The target is a bacterial phage tail protein.

Target sequence: MELREKQGLAGVLTIELLDTGGALMERRHVPNLITTAGKQLLASLLMGKADALPTRWAIAVGTGTSQPQSLDTALGTKVDEATDTTPKVEVVSRGDGTSQVRATVTAILPALTQPGVQPLTEAGIQITLGGATPVLFNRVRFEEVNRGPNMVMKMTWEISF

Starting binder: DSVTFTRGENTATIRVEMSDGRVNISTFVLDEENQILWKYVELYDPEGNLVEEMVKRIPLSPQ

Predicted complex (target, then binder):
């Protein structure tokens, strides 16, 4: 018997900037840090021990430059967010004969309504349970992605477990 | 593929039966006292033999 799967709790953000016609302008794939609060929430939900169920899933973005830390509870400088009302869970087969469960959160930030750019450097999934303050599940920092007025930003965050 | 989720006391199991007949069973076990979430993965071939397994420790508190 051989141990071949080295799965852990992992996440990757895909950022796509699309022009007004839907054509791809820029794409990034960025691995993230899942916070201590995120891991604790996941465990509580898996075991049926959470005080409330998730009611809102958002991808928040910001301009903060600090490195992600496990104890982060917020982005460095949050500037916007977009909600995913239909997060999905699927099973994906890997090419090496293994499989994983993947949760996907997808959100779209619309074009800016004012001229200029928003130089985004961070993102994180925020999960709201009932009426409580959102939990920051994960955080990523990346080289500037310039959000502008003639593009939309599609964010696809895949969490494997 | 087909996916089955079952829950026990401090356990949660995700069973995936793949189209080629292999079965992946991922079991999460909560050690509440030590604040550790254990992840166990078992892969079975189409004949039902265990061919791969993995264990991962996921701490739930800073250490």
């Amino acid at each position: 018997m051989e141990l071949r799967e080295k799965q852990g709790l992992a996440g990757v953000l895909t950022i796509e900037l699309l022009d007004t016609g839907g054509a791809l302008m820029e794409r990034r794939h960025v691995p993230n840090l899942i916070t201590t609060a995120g891991k604790q929430l996941l465990a509580s939900l898996l075991m049926g021990k959470a005080d409330a169920l998730p009611t809102r899933w958002a991808i928040a973005v910001g301009t903060g430059t600090s490195q992600p830390q496990s104890l982060d509870t917020a982005l460095g400088t949050k500037v916007d967010e977009a909600t995913d009302t239909t997060p999905k869970v699927e099973v994906v087969s890997r090419g090496d004969g293994t499989s994983q469960v993947r949760a996907t959160v997808t959100a779209i930030l619309p074009a800016l309504t004012q001229p200029g750019v928003q130089p985004l450097t961070e993102a994180g999934i925020q999960i709201t349970l009932g009426g409580a303050t959102p939990v920051l599940f994960n955080r990523v920092r990346f080289e500037e992605v310039n959000r502008g007025p003639n593009m939309v930003m599609k964010m696809t965050w895949e969490i494997s477990f | 593929d087909s996916v089955t989720f079952t829950r026990g006391e401090n356990t949660a199991t995700i069973r995936v039966e793949m189209s080629d007949g292999r079965v992946n069973i991922s079991t999460f076990v909560l050690d509440e006292e030590n604040q550790i979430l254990w992840k166990y993965v078992e892969l079975y071939d189409p004949e039902g033999n265990l061919v791969e397994e993995m264990v991962k420790r996921i701490p739930l508190s800073p250490q």

All structures and binding effects described here come from computation, not measurement.

## Mutant 1: M18L+S61R

M18L+S61R and the template, initially the starting binder, are predicted to bind about equally well. Leucine rests against target Ser99 as Met18 does, swapping one nonpolar side chain for another. Arg61, like the serine it replaces, only grazes target Thr36 and Gln40. Neither change is kept.

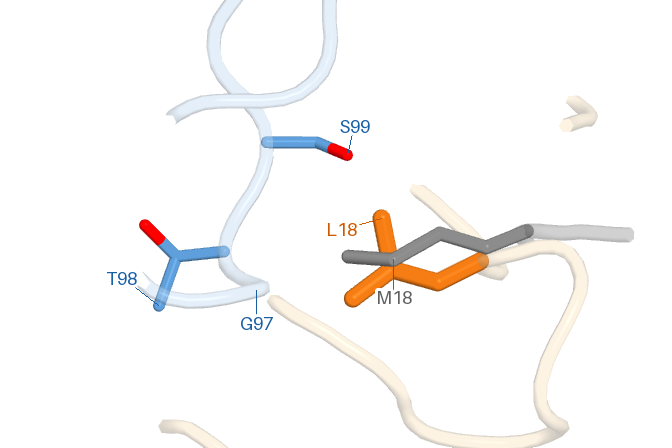
Close-up of M18L, with the old side chain gray, the new one orange, and target Gly97, Thr98 and Ser99 blue. Each close-up shows one of several predicted models, with close polar atoms joined by dashes; the text follows the consensus of the predictions, so the two can differ.

## Mutant 2: R7W+N24F

With R7W+N24F, predicted engagement with the target fades. Binder Arg7 hydrogen-bonds to the backbone of target Leu45 and Leu46 and lies against Met47 and Gly48, whereas Asn24 only brushes target Ser99. The mutant cannot be placed reliably, but a rigid tryptophan seems unlikely to reproduce arginine's bonds.

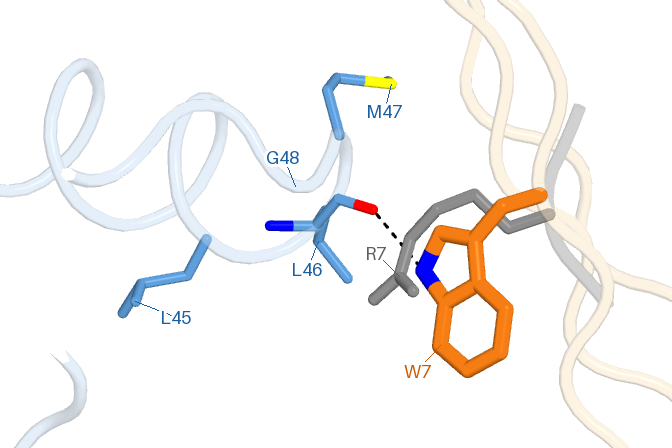
Close-up of R7W with target Leu45, Leu46, Met47 and Gly48.

## Mutant 3: F5M+L30D+V41I

F5M+L30D+V41I behaves in prediction much like the template, which stays. Binder Phe5 skims target Leu46, Leu30 leans on target Met47, and Val41 has no lasting contact. Putting a charge beside methionine might seem costly, but the mutant's pose is uncertain and the contacts do not explain the tie.

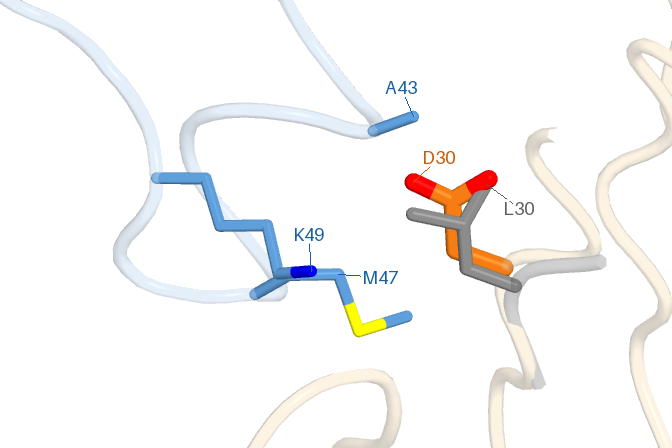
Close-up of L30D, overlaid on the template's pose, with target Ala43, Met47 and Lys49.

## Mutant 4: L37I+V41A

With L37I+V41A installed, the binder is expected to be inferior. Binder Leu37 sits against Ala43 in a target helix, while Val41 makes no steady contact. No dependable pose emerges. Isoleucine's earlier branch may fit poorly, or alanine may weaken the binder's fourth strand.

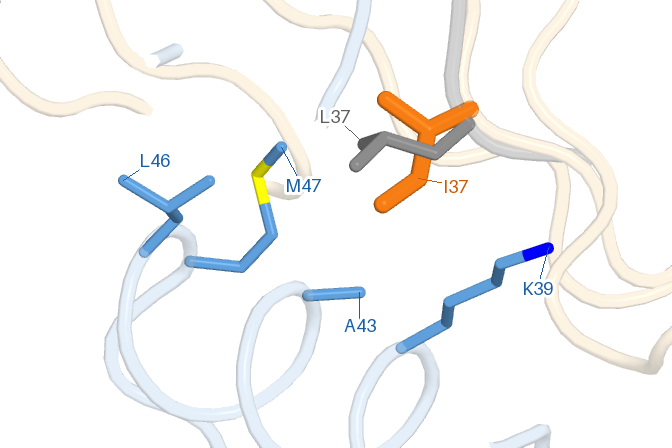
Close-up of L37I, overlaid on the template's pose, with target Lys39, Ala43, Leu46 and Met47.

## Mutant 5: T11A+L43H

Owing to T11A+L43H, the modelled complex weakens. Binder Thr11 and Leu43 make only glancing contact with target Met47 and Gly97, respectively. With the mutant's placement unresolved, these slight contacts leave the loss unexplained.

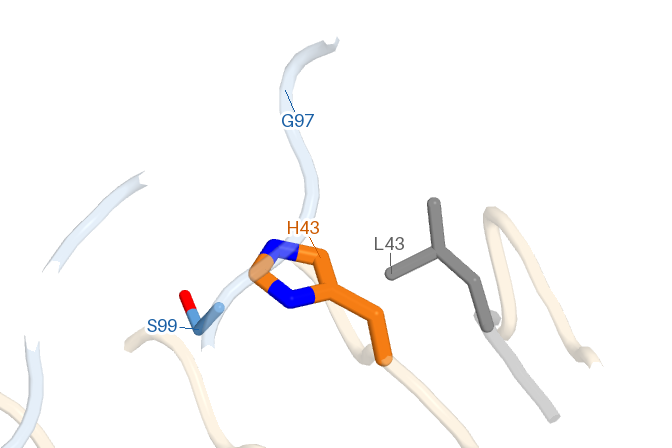
Close-up of L43H with target Gly97 and Ser99.

## Mutant 6: V16F+V29E

V16F+V29E, placed in the template, seems unfavorable to predicted binding. Binder Val16 makes a nonpolar contact with Val91 on a target strand, and Val29 just reaches target Met47. The new pose is unreliable, so crowding by phenylalanine and a poorly placed glutamate charge both remain possibilities.

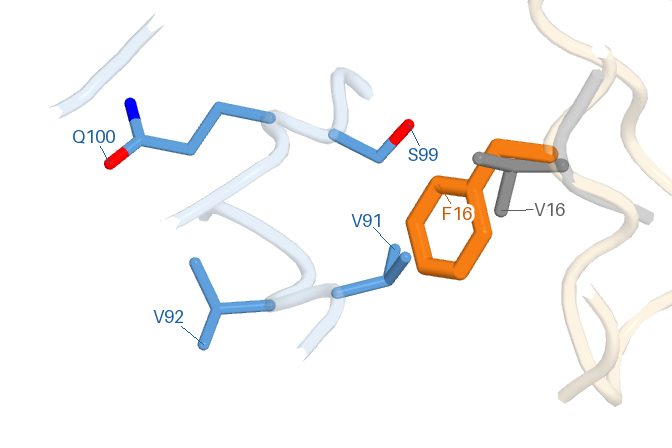
Close-up of V16F, overlaid on the template's pose, with target Val91, Val92, Ser99 and Gln100.

## Mutant 7: R7Y+V29T

Against the template, R7Y+V29T is predicted to bind more weakly. Threonine keeps the shape of the peripheral Val29, while tyrosine removes the arginine that bonds to the target backbone at Leu45 and Leu46. Again no pose is trustworthy. Both aromatic replacements of binder Arg7 accompany losses, suggesting that it matters, though neither is tested alone.

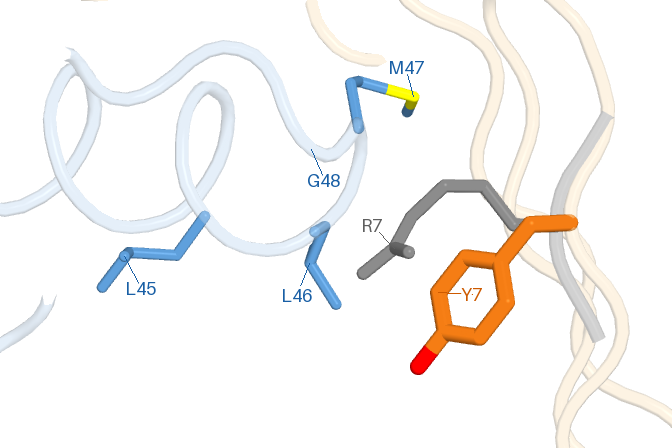
Close-up of R7Y, overlaid on the template's pose, with target Leu45, Leu46, Met47 and Gly48.

## Mutant 8: M18K+P59D

With M18K+P59D, predicted engagement intensifies greatly. Where Met18 simply touches target Ser99, Lys18 hydrogen-bonds to Ser93, Ser99 and the Gly97 backbone. An amino group plausibly suits this oxygen-rich patch better than methionine or leucine. Asp59, like proline, only grazes target Lys39, so lysine is the likelier contributor, though it is not isolated.

Elsewhere, binder Asn24 and Val41 meet target Thr98, Ile14 eases off Val101, and Arg22 releases Gly97. Binder Glu52 now lies near the similarly charged target Asp96. This mutant becomes the template.

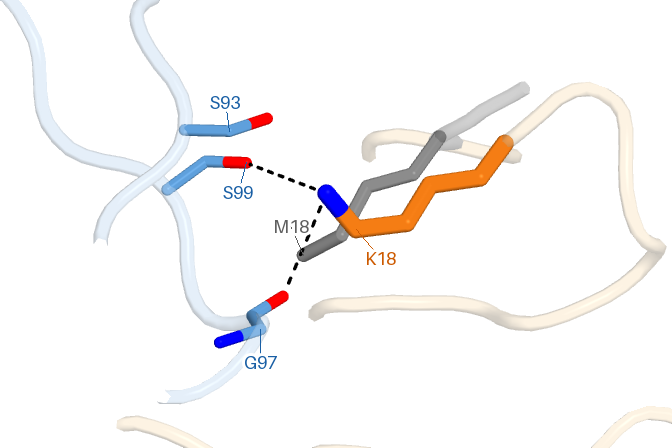
Close-up of M18K with target Ser93, Gly97 and Ser99.

## Mutant 9: N10D+E52R+P62R

N10D+E52R+P62R behaves as an improved binder in prediction. Asp10 turns a hydrogen bond with target Lys49 into a salt bridge, and Arg52 replaces the repulsion from target Asp96 with packing and another salt bridge. Arg62 lies against target Leu71 as proline does, and binder Ile58 gains contact with target Gly8 and Leu9. Better charge matching probably helps. All three changes carry forward.

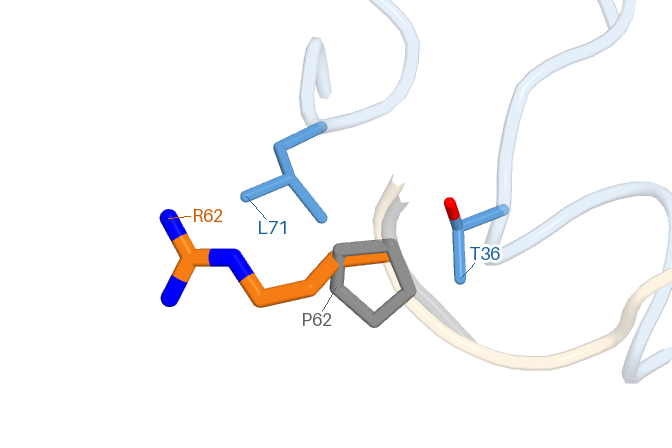
Close-up of P62R with target Thr36 and Leu71.

## Mutant 10: K56F+L60Y

With K56F+L60Y installed, the binder is predicted to be superior. Lys56 lies along target Gln7 and Gly8, close to the positive Arg94. Phenylalanine removes that likely repulsion and also covers target Lys6. Tyr60 retains leucine's packing against target Lys39 and Gln40, but loses the Ala43 contact and a backbone hydrogen bond to Gln40.

Binder Lys39 now bonds to the backbone of target Gly8, which Ile58 leaves, while binder Ala12 and Leu30 reach target Met47 and Lys49, respectively. Both changes join the template.

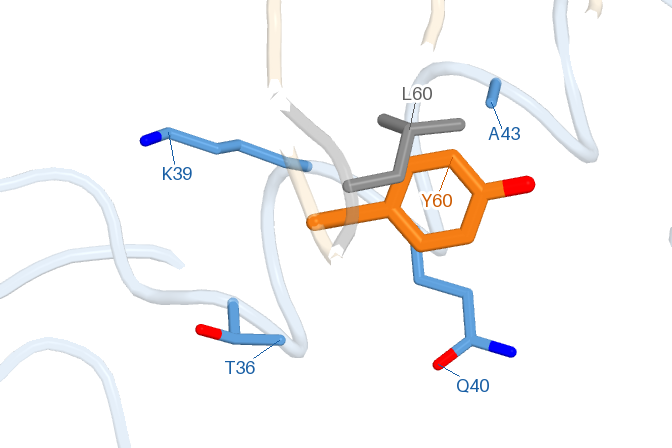
Close-up of L60Y with target Thr36, Lys39, Gln40 and Ala43.

## Mutant 11: L43Q+Y60N

Owing to L43Q+Y60N, the computed complex weakens sharply. In the template, binder Leu43 rests on target Gly97, and Tyr60 on target Lys39 and Gln40. Neither new amide holds a steady contact, and the binder adopts a different pose. One or both sites probably need nonpolar surface.

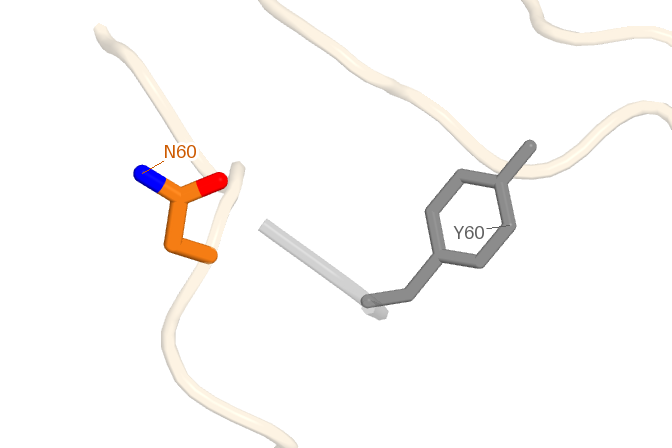
Close-up of Y60N, drawn without target residues.

## Mutant 12: D10N+R62K

D10N+R62K appears inconsequential for predicted binding. Asn10 returns to a hydrogen bond with target Lys49, and Lys62 touches target Leu71 as arginine does. The salt bridge at position 10 thus looks dispensable, hinting that E52R mattered more in mutant 9. The template is unchanged.

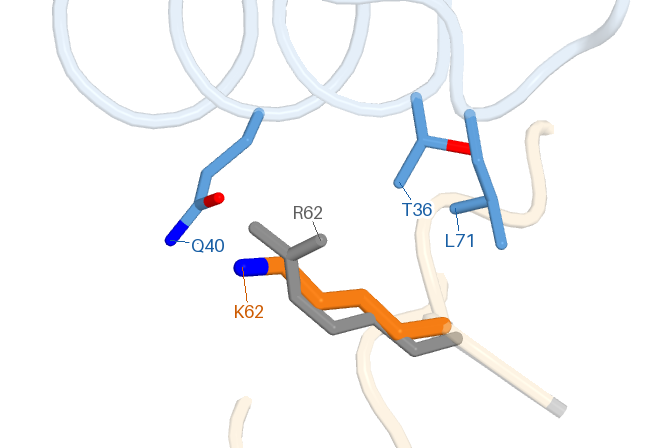
Close-up of R62K with target Thr36, Gln40 and Leu71.

## Mutant 13: D10N+F56K

Compared with the template, D10N+F56K is predicted to bind far more weakly, and its pose is uncertain. Since mutant 12 tolerates D10N, suspicion falls on F56K. It removes the ring covering target Lys6, Gln7 and Gly8 and may restore the repulsion from Arg94.

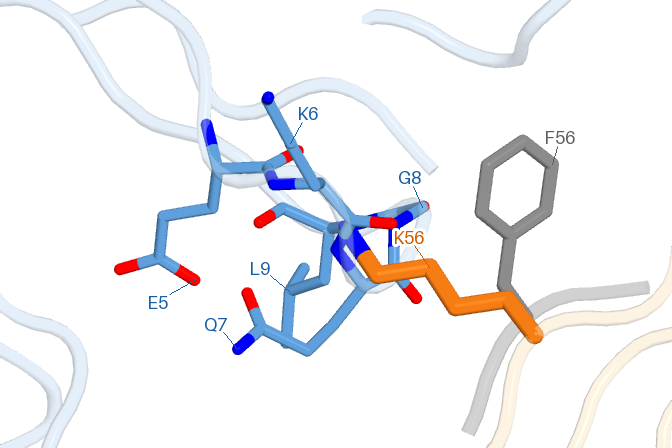
Close-up of F56K, overlaid on the template's pose, with target Glu5, Lys6, Gln7, Gly8 and Leu9.

## Mutant 14: F5H+I14F

With F5H+I14F, predicted engagement declines. His5 loses phenylalanine's light touch on target Leu46, while Phe14 packs against that leucine, where isoleucine only skims target Val101. Binder Ile58 regains target Gly8, but Ala12 loses Leu46, and Arg7 loses both its Leu45 backbone bond and its Gly48 contact. The new ring may displace useful neighbors.

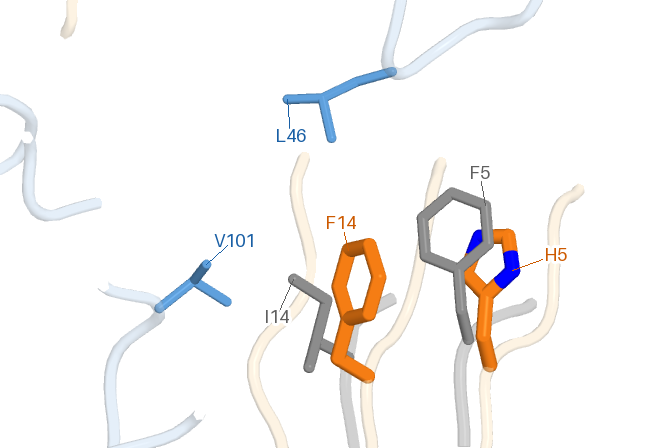
Close-up of I14F and F5H with target Leu46 and Val101.

## Mutant 15: L43F+I58Y

L43F+I58Y behaves as a severely compromised binder in prediction. Binder Leu43 fits against target Gly97, and Ile58 against target Leu9 and Lys39. Either aromatic replacement could be too bulky, although no reliable pose is available to show it.

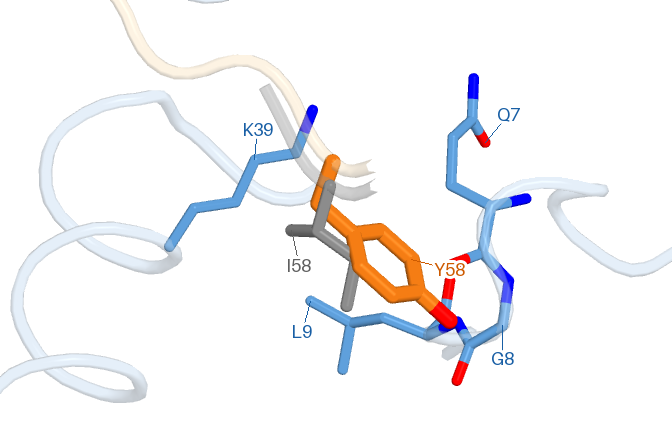
Close-up of I58Y, overlaid on the template's pose, with target Gln7, Gly8, Leu9 and Lys39.

## Mutant 16: F28P+I58Y

With F28P+I58Y installed, the binder is expected to be far inferior, again without a clear pose. Proline removes the ring that contacts target Leu46 and Phe161 and, lacking a backbone NH, may disrupt the binder's third strand. I58Y recurs in a large loss, but its partner could explain the result each time.

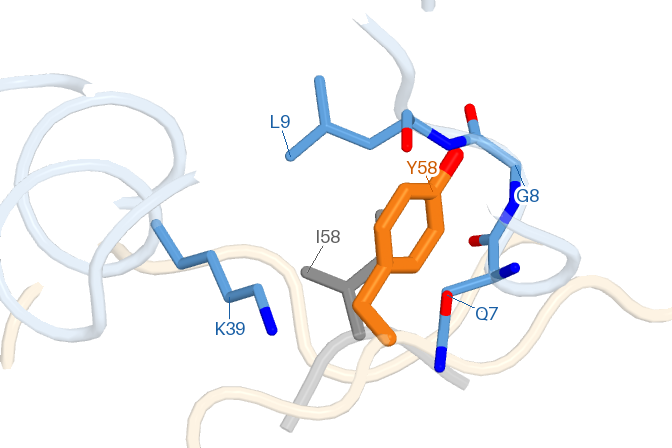
Close-up of I58Y, overlaid on the template's pose, with target Gln7, Gly8, Leu9 and Lys39.

## Mutant 17: K39Q+R52E+F56K

Owing to K39Q+R52E+F56K, the modelled complex weakens greatly. In the template, binder Lys39 and Arg52 hydrogen-bond to the backbone of target Gly8 and Asp96, respectively, and Phe56 covers target Lys6 through Gly8. The mutant cannot be positioned with confidence. Glu52 and Lys56 may revive both earlier repulsions, and the part played by Gln39 cannot be separated.

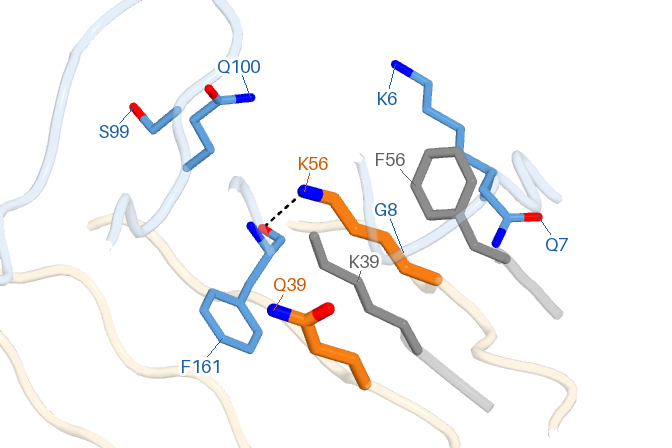
Close-up of F56K and K39Q with target Lys6, Gln7, Gly8, Ser99, Gln100 and Phe161.

## What the target wants

The best design is mutant 10, carrying N10D+M18K+E52R+K56F+P59D+L60Y+P62R. It has a confidently modelled interface and is predicted to bind far better than the starting binder.

Final binder: DSVTFTRGEDTATIRVEKSDGRVNISTFVLDEENQILWKYVELYDPEGNLVREMVFRIDYSRQ

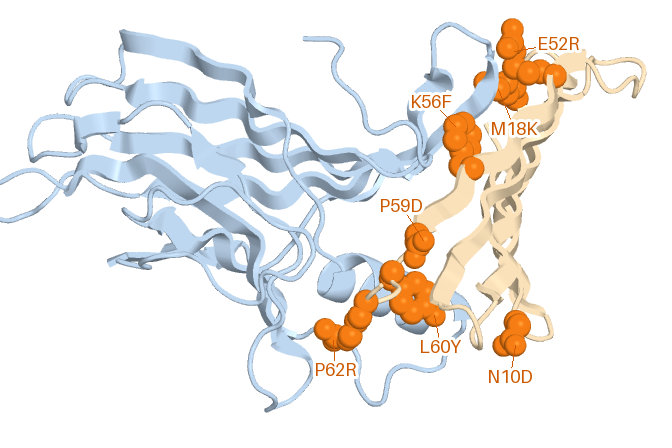
The whole final complex, with the target pale blue, the binder pale orange, and side chains that differ from the start as orange spheres.

The predictions favor a binder that meets the target's polar groups with long, positive side chains: Lys18 for Ser93, Ser99 and Gly97, Arg52 for Asp96, and Arg7 for the backbone of Leu45 and Leu46. Binder Lys39 adds a bond to target Gly8. Target Lys49 pairs with binder Glu32 and accepts either aspartate or asparagine at position 10, while arginine and lysine appear interchangeable at 62.

For packing, they favor Phe56 over the target's Lys6 to Gly8 loop, Tyr60 against its Lys39 and Gln40, and Phe28 against Leu46 and Phe161. Aliphatic side chains suit binder positions 16, 37, 43 and 58, facing target Val91, Ala43, Gly97 and Leu9, respectively.

They disfavor like charges near target Asp96 and Arg94, aromatic rings at binder positions 7, 14, 16, 43 and 58, proline at 28, and amides at 43 and 60. Every mutant combines changes, so these preferences for individual positions remain inferences.